# An antibody Fv against TonB

The target is the energy transducer TonB from Xanthocytophaga flavus, possibly a single domain of the protein. The antibody's site spans the target's N-terminal segment, a nearby helix and the strands of a β-sheet.

Target sequence: MPEFPGGVQAMHSFFKKNLQWPSNKTDIGGVVFVNFLIKPDGSIVEPGIAKGLTPDFDAEAIRVIKLMPNWIYPENPDETQLQGMRCSLPIRFSQK

Starting antibody: VH: QVQLKESGPGLVQPSQTLSLTCTVSGFSLTNYDVNWVRQATGRGLEWMGGVTYRGTTYYNSALKSRLTITRDTSKSQVFLKMHSLQSEDTATYYCARLLPMFSPAYGAIDAWGQGTTVTVSS VL: DIQMTQSPASLSASLGETVTIECRASEDLYEYLAWYQQKPGKSPQLLIYNGVLLATGVPSRFSGSGSGTQYSLKINSLQSEDVASYFCQHVYNGIVTFGGGTKLELK

Predicted starting complex, target first:
């Protein structure tokens, strides 16, 4: 399976650093489920919403997904992995 | 296509060591995690332990003193050894493919073996 | 370690009813929660991942909801083939935790 560079801890730090609360005032956050394709070279394409929250939160989730570095495939990918992998991630928006 | 199959003895004596083999096909052990889960008749699922795609092992703290999980990636096999068997170890034993970090369904078990029943005689 | 409490432990319902099964965690799961169906005499099968996403081939009458420490599995329009035990599950740092299970029976 492909991995975010540096693993889960690095991915958490990346989202913590890059996610912004949408400019519209809302008192309630939530979770946006995004999906994307990880190509064999690790690049991220086809970002989309698997299950959305609001247009503003959805747009921010897509923005941050587009900022991700290339992901890393293991040394011996199987046939499924050689064709690219579709990944789903929960993107949580919570108040401070 | 993706398959996991458990094999080993069905009947074991108390205090002996259980040895089970999980043979996998349709995927590489270097790309997916494999875990052992057992279930006594009429009971819930109990996670025993597992081995990650990188070869790191994790164990249920209640079992780790008598449990060892190893693998042979070239043979597509994962092994479970558990010593000092008791009657409460009677269960169906499953091996299962757990999706590693950042997969489409991270942490989910998307493939299960059919299970092998192990009875520890009293 | 994370503790997972499922409720109810058993449930009887009629065909066509809607049922809901709950899973509570002692800590925030960050939506990495899965649901499994185990029919009598069979291995478990994945129903829901990431708390809310349907696994391939699972009927749309199944749905998941929740976030944080509280999750639910819902079965709309119960059918006879839904007689099974249901389990929630989470993974943290390689440690796998299952809920205690919910046995669903027809009335």
């Amino acid at each position: 399976m492909p991995e975010f560079p540096g693993g889960v801890q690095a991915m958490h730090s990346f989202f913590k650093k890059n996610l912004q609360w949408p400019s519209n005032k809302t008192d309630i956050g939530g979770v946006v489920f995004v999906n994307f394709l990880i190509k064999p070279d690790g690049s991220i394409v086809e970002p989309g919403i698997a299950k959305g929250l609001t247009p503003d939160f959805d747009a921010e989730a897509i923005r941050v997904i587009k900022l991700m570095p290339n992901w890393i495939y293991p040394e011996n990918p199987d046939e499924t992995q050689l064709q690219g992998m579709r990944c789903s991630l929960p993107i949580r928006f919570s108040q401070k | 296509q993706v398959q996991l199959k458990e094999s080993g003895p069905g009947l074991v004596q108390p205090s002996q060591t259980l040895s089970l083999t999980c043979t996998v096909s349709g995927f590489s052990l270097t790309n997916y995690d494999v875990n052992w889960v057992r279930q006594a008749t009429g009971r819930g699922l109990e996670w025993m332990g597992g081995v990650t795609y990188r070869g790191t092992t994790y164990y249920n703290s209640a079992l780790k003193s008598r449990l060892t999980i190893t693998r042979d990636t070239s043979k597509s096999q994962v092994f479970l050894k558990m010593h000092s068997l008791q009657s409460e170890d009677t269960a169906t034993y499953y091996c299962a493919r757990l999706l590693p970090m950042f997969s489409p369904a991270y942490g989910a078990i998307d493939a299960w073996g059919q299970g092998t029943t192990v009875t520890v005689s009293s | 370690d994370i503790q997972m409490t499922q409720s109810p432990a058993s449930l009887s319902a009629s065909l066509g009813e809607t049922v809901t099964i709950e899973c509570r965690a002692s800590e925030d799961l960050y939506e990495y929660l899965a649901w499994y169906q185990q029919k009598p005499g069979k291995s478990p099968q994945l129903l829901i991942y990431n708390g809310v996403l349907l696994a391939t081939g699972v009927p749309s009458r199944f749905s998941g909801s929740g976030s944080g420490t509280q999750y639910s599995l819902k079965i709309n329009s119960l059918q006879s083939e839904d007689v099974a035990s249901y389990f929630c599950q989470h993974v943290y740092n390689g440690i796998v935790t299952f809920g205690g299970g919910t046995k669903l029976e027809l009335k």

All structures and outcomes here are computed, and none comes from an experiment. Numbering runs sequentially along each chain. Antibody residues are marked heavy or light, and each round is compared with the baseline, the best design so far.

## The N-terminal segment and the sheet

Round 1 makes the substitution heavy R54Y in CDR-H2, where the arginine forms a salt bridge with target E3. The variant underperforms in silico, and the starting design remains the baseline. No reliable pose emerges for it. The aromatic ring may fit poorly where a flexible side chain sat, but the cause is uncertain.

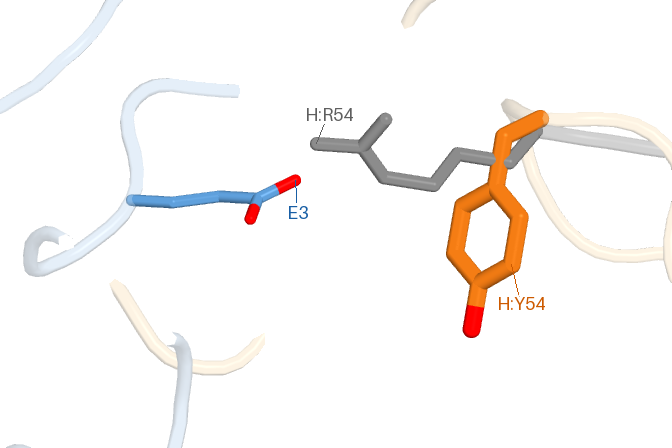
Heavy R54Y, laid onto the earlier pose, beside target E3, with the old side chain gray, the new one orange and target residues blue. These views use one predicted model apiece and draw its polar contacts as dashes; the text follows the consensus of the predictions, so the two can differ.

Round 2 tests light N50Q in CDR-L2, whose asparagine rests against target F33. This substitution is predicted to improve binding and enters the baseline. The glutamine keeps the F33 contact, lies against target S88 and hydrogen-bonds to its backbone. An extra methylene probably brings the amide within reach of the strand, outweighing the contacts lost between heavy F102 and target G7 and between heavy P104 and target C87.

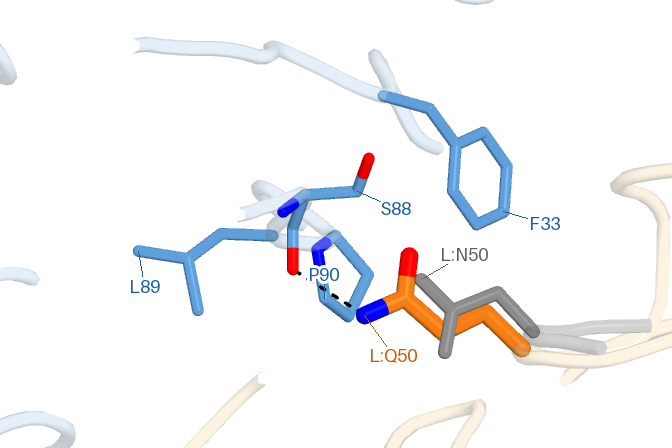
Light N50Q with target F33, S88, L89 and P90.

## Around CDR-H1 and CDR-H3

In round 3, heavy F27S replaces a CDR-H1 phenylalanine that has no consistent contact with the target. Predicted binding is essentially unchanged, so the baseline stays. The serine also makes no lasting contact, which suggests that this position contributes little directly.

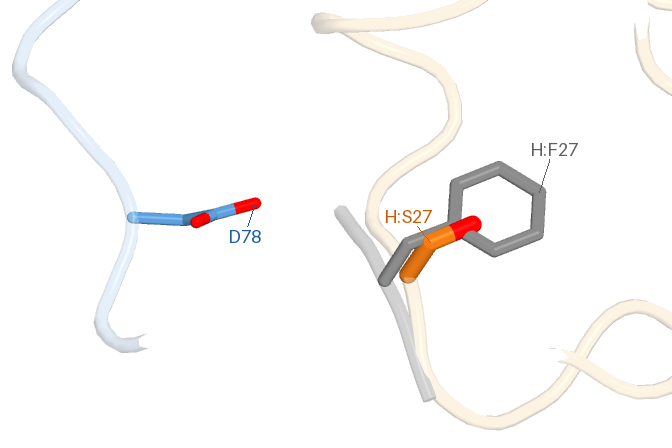
Heavy F27S with target D78.

Round 4 introduces heavy T30V in the same loop, where the threonine only grazes target N76. The variant performs on a par with the baseline in silico and is set aside. Valine has a similar shape without the hydroxyl and finds no steady partner. The original contact was apparently too slight to matter.

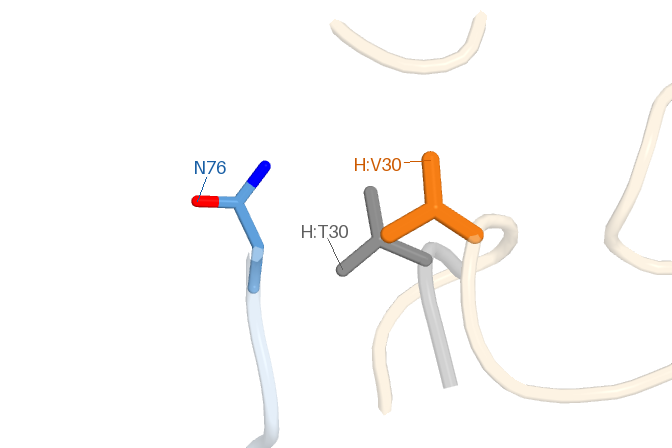
Heavy T30V with target N76.

Round 5 combines heavy M101S in CDR-H3 with light Y30D in CDR-L1. The methionine brushes target M1, and the tyrosine brushes target P90 and R92. Together the substitutions are predicted to impair binding severely, and both are dropped. The variant has no dependable pose. Such faint original contacts do not explain the loss, and neither substitution can be singled out.

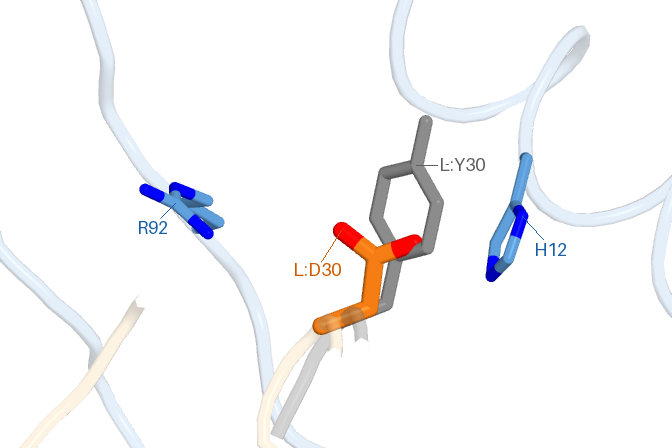
Light Y30D with target H12 and R92.

Round 6 tries heavy F102G, removing a CDR-H3 ring that packs against target V8, M11 and W71. The variant outperforms the baseline in silico and replaces it. The glycine lies in light contact with target M1, P2, I38, W71 and M85 through C87. Meanwhile, neighboring heavy M101 gains packing against target E3, F4 and G7, and light E31 loses contact with target F33. Glycine's small size and backbone freedom probably let the loop settle differently, with the methionine taking over the hydrophobic role. A side chain can make many contacts and still hold its loop in a less favorable arrangement.

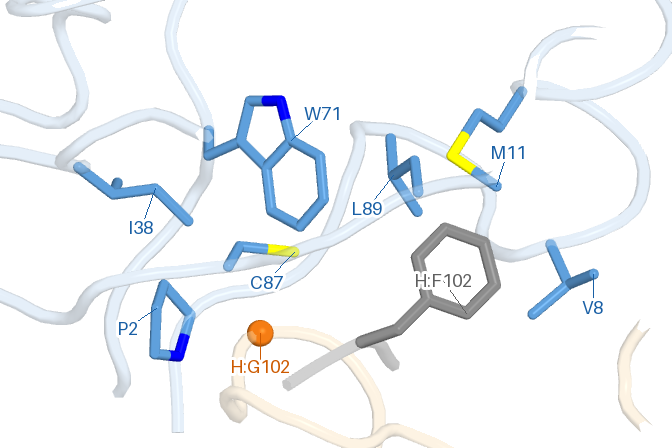
Heavy F102G with target P2, V8, M11, I38, W71, C87 and L89.

## The CDR-H2 and CDR-H3 contacts

Round 7 makes heavy Y53N in CDR-H2. The tyrosine lies against target M1 and hydrogen-bonds to target E3. Predicted binding is greatly impaired, and the tyrosine is retained. The asparagine scarcely reaches E3, and heavy M101 loses its packing with target E3, F4 and M11. New contacts of heavy S103 with target M1 and heavy P104 with target C87 do not compensate. The tyrosine's combination of a broad ring and a distant hydroxyl seems to secure the N-terminal segment, indirectly supporting CDR-H3.

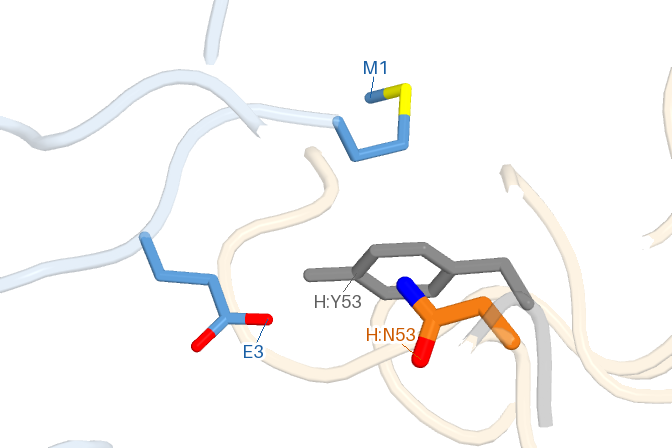
Heavy Y53N with target M1 and E3.

Round 8 pairs heavy P104T in CDR-H3 with light Y92R in CDR-L3. The proline sits loosely along target R86, C87 and S88, while the tyrosine just touches target Q9. The pair is predicted to improve binding, and both substitutions are carried forward. Heavy T104 forms backbone-to-backbone hydrogen bonds with target R86 and S88 and also bonds to the R86 backbone through its side chain. Light R92 has no stable target contact. Unlike proline, threonine has a backbone NH to offer a strand, which makes it a plausible source of the gain, although the substitutions are not tested separately.

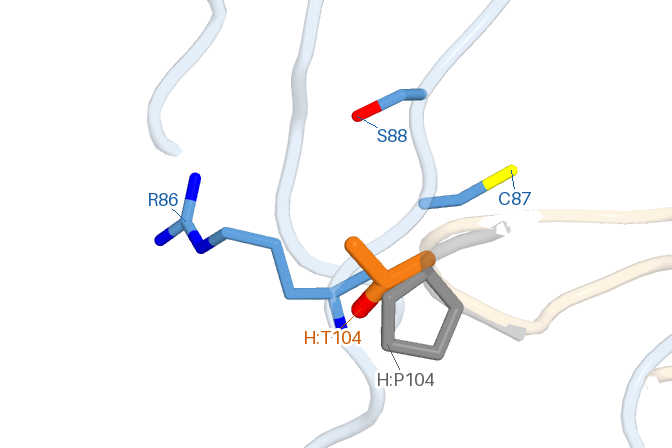
Heavy P104T with target R86, C87 and S88.

Round 9 tests heavy G102D, at the glycine that lightly touches target M1, P2, W71 and nearby residues. The variant underperforms by a wide margin in silico, so glycine stays. The aspartate presses against target E3, bringing negative charges together. Heavy Y53 loses its packing and backbone hydrogen bond with target M1, while heavy N31 trades packing against M1 for a bond to its backbone. Charge repulsion is a likely cause. Since glycine also fares better than phenylalanine, lost room or flexibility may contribute too.

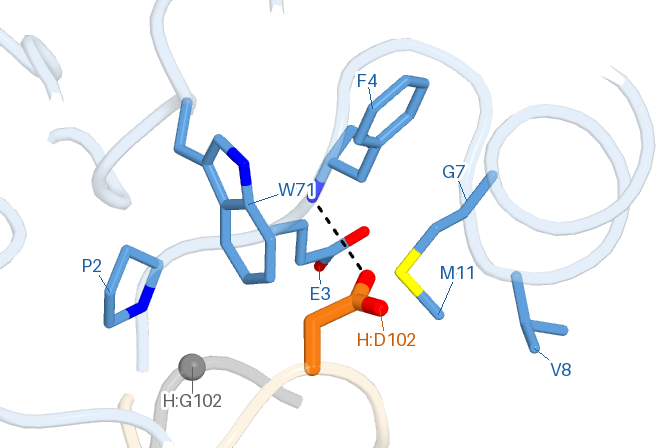
Heavy G102D with target P2, E3, F4, G7, V8, M11 and W71.

## The rim of the site

Round 10 brings together heavy R54G and light Y30W. The arginine forms a salt bridge with target E3 and now rests on target P74, while the tyrosine skims target P90 and R92. The result is about level with the baseline in silico, and neither substitution is kept. The glycine makes no steady contact, and the tryptophan packs against target H12. Either the salt bridge is worth little or the new packing offsets its loss. In both cases, the missing charge alone is a doubtful explanation for round 1.

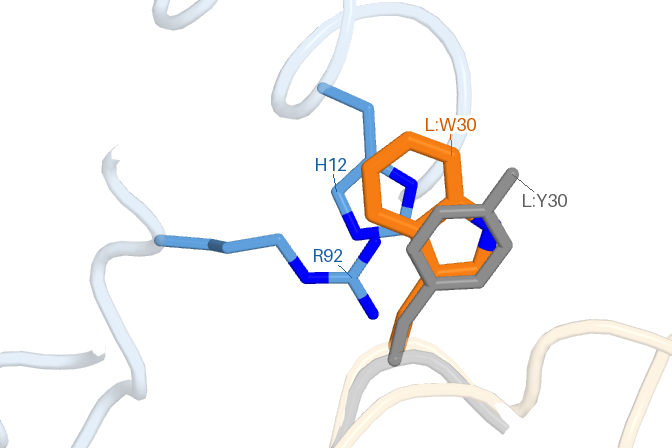
Light Y30W with target H12 and R92.

Round 11 changes only the light chain, with light Y30T replacing the tyrosine that skims target P90 and R92. Predicted binding hardly moves, and the baseline holds. The threonine makes glancing contacts with the same residues and with target H12. This peripheral position evidently does not need an aromatic ring.

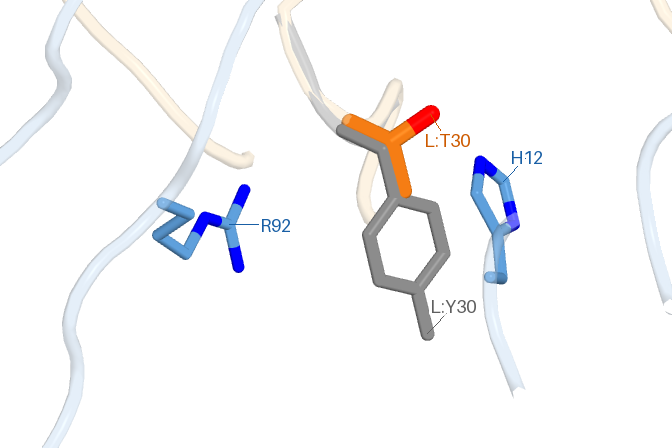
Light Y30T with target H12 and R92.

## The surfaces around target M1 and E3

Round 12 combines heavy Y32I and heavy Y53K. Heavy Y32, in CDR-H1, is in faint contact with target M85. Heavy Y53 packs against target M1 and E3, hydrogen-bonding to the M1 backbone and to E3. A large loss of binding is predicted, and the pair is discarded. The isoleucine has no regular partner. The lysine keeps the M1 backbone bond and forms a salt bridge with E3, but lacks the ring's packing. Heavy N31 also loses target M1, heavy R54 loses target P74, and heavy T104 loses its bond to target S88. Together with round 7, this suggests that polar bonds cannot replace the ring, though heavy Y32I may share responsibility.

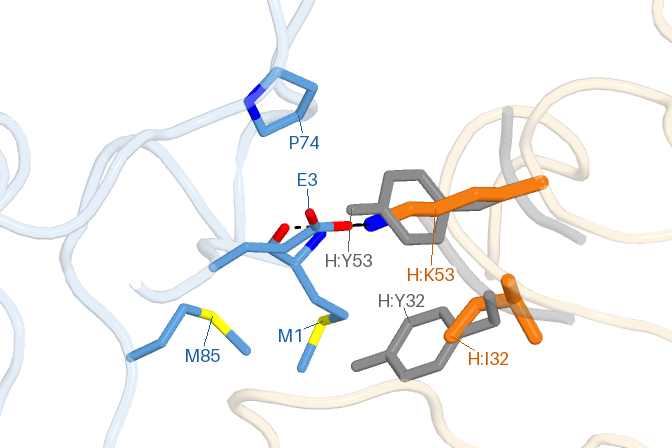
Heavy Y53K and heavy Y32I with target M1, E3, P74 and M85.

In round 13, heavy R54K replaces the arginine that pairs with target E3 and lies on target P74. The variant matches the baseline in silico and is not adopted. Lysine preserves both interactions, as might be expected of another long, positively charged side chain.

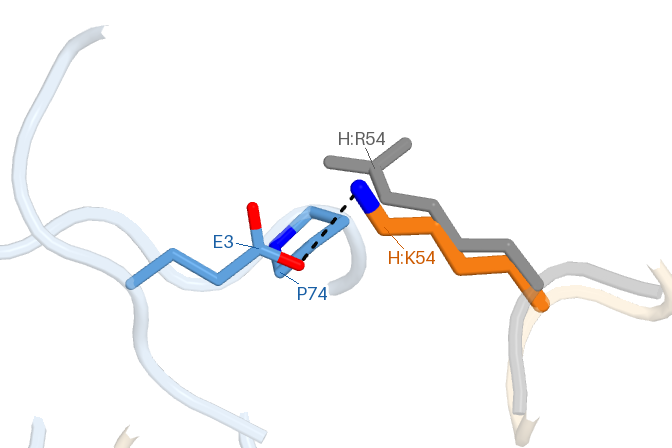
Heavy R54K with target E3 and P74.

Round 14 tests heavy S103L in CDR-H3 with light L53H in CDR-L2. The serine lightly touches target M1 and R86 through S88, and the light-chain leucine packs against target F33. The combination badly underperforms in silico, leaving the baseline intact. Heavy L103 packs against target M1 and M85, and light H53 still contacts F33. However, heavy T104 loses its backbone bond to target S88, and light Q50 loses its packing with target L89 and P90. The bulkier leucine may push the antibody away from the strand, or the more polar histidine may suit F33 less well. Their effects cannot be separated.

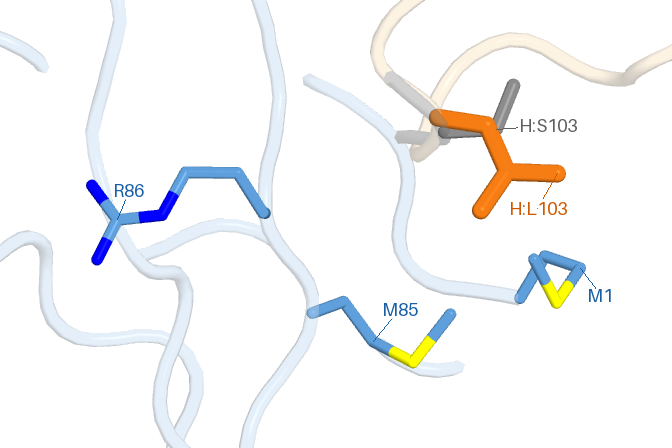
Heavy S103L with target M1, M85 and R86.

Round 15 makes heavy N31I in CDR-H1, where the asparagine lies against target M1 and hydrogen-bonds to target D78 and Q81. No appreciable change in binding is predicted, and the asparagine stays. Isoleucine packs against all of these residues, apparently making up for the hydrogen bonds, and heavy Y53 gains contact with target P74. Heavy T104 again loses its bond to target S88, so that loss alone probably does not explain rounds 12 and 14.

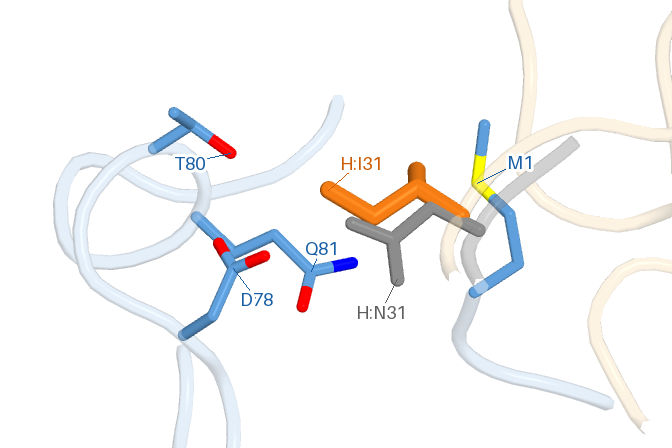
Heavy N31I with target M1, D78, T80 and Q81.

## The assembled interface

The best design comes from round 8 and carries light N50Q, heavy F102G, heavy P104T and light Y92R. It far outperforms the starting antibody in silico, and its interface is predicted with confidence.

Best design: VH: QVQLKESGPGLVQPSQTLSLTCTVSGFSLTNYDVNWVRQATGRGLEWMGGVTYRGTTYYNSALKSRLTITRDTSKSQVFLKMHSLQSEDTATYYCARLLPMGSTAYGAIDAWGQGTTVTVSS VL: DIQMTQSPASLSASLGETVTIECRASEDLYEYLAWYQQKPGKSPQLLIYQGVLLATGVPSRFSGSGSGTQYSLKINSLQSEDVASYFCQHVRNGIVTFGGGTKLELK

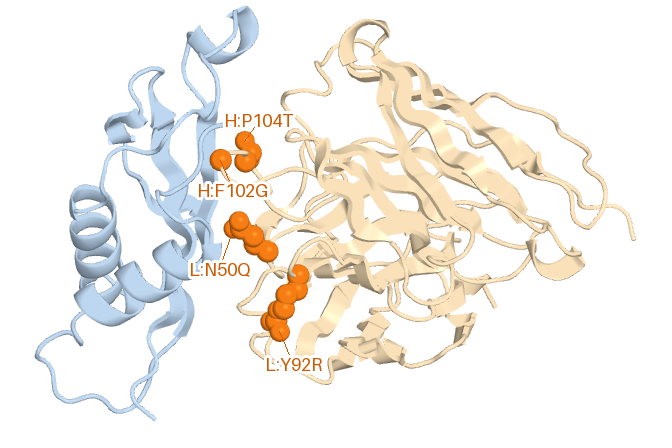
The whole complex, with the target pale blue, the antibody pale orange and side chains that differ from the start shown as orange spheres.

At the target's N-terminal end, the predictions favor a tyrosine at heavy 53, packing against and hydrogen-bonding to target M1 and E3. They also favor glycine at heavy 102, which appears to let the hydrophobic heavy M101 cover target F4, G7, V8, M11 and W71.

Along the sheet, the predictions favor partners for the target backbone: threonine at heavy 104 for R86 and S88, and glutamine at light 50 for S88. The best model also has light V52 and L53 against target F33, and acidic light D28 and E31 paired with target R92, though none of these is tested alone.

Heavy 27, 30 and 31 and light 30 each tolerate a change, and heavy 54 accepts lysine as well as arginine. The predictions argue against losing the ring at heavy 53, placing an acid or a large ring at heavy 102, and putting tyrosine at heavy 54. They also disfavor heavy M101S with light Y30D, and heavy S103L with light L53H, at least as pairs.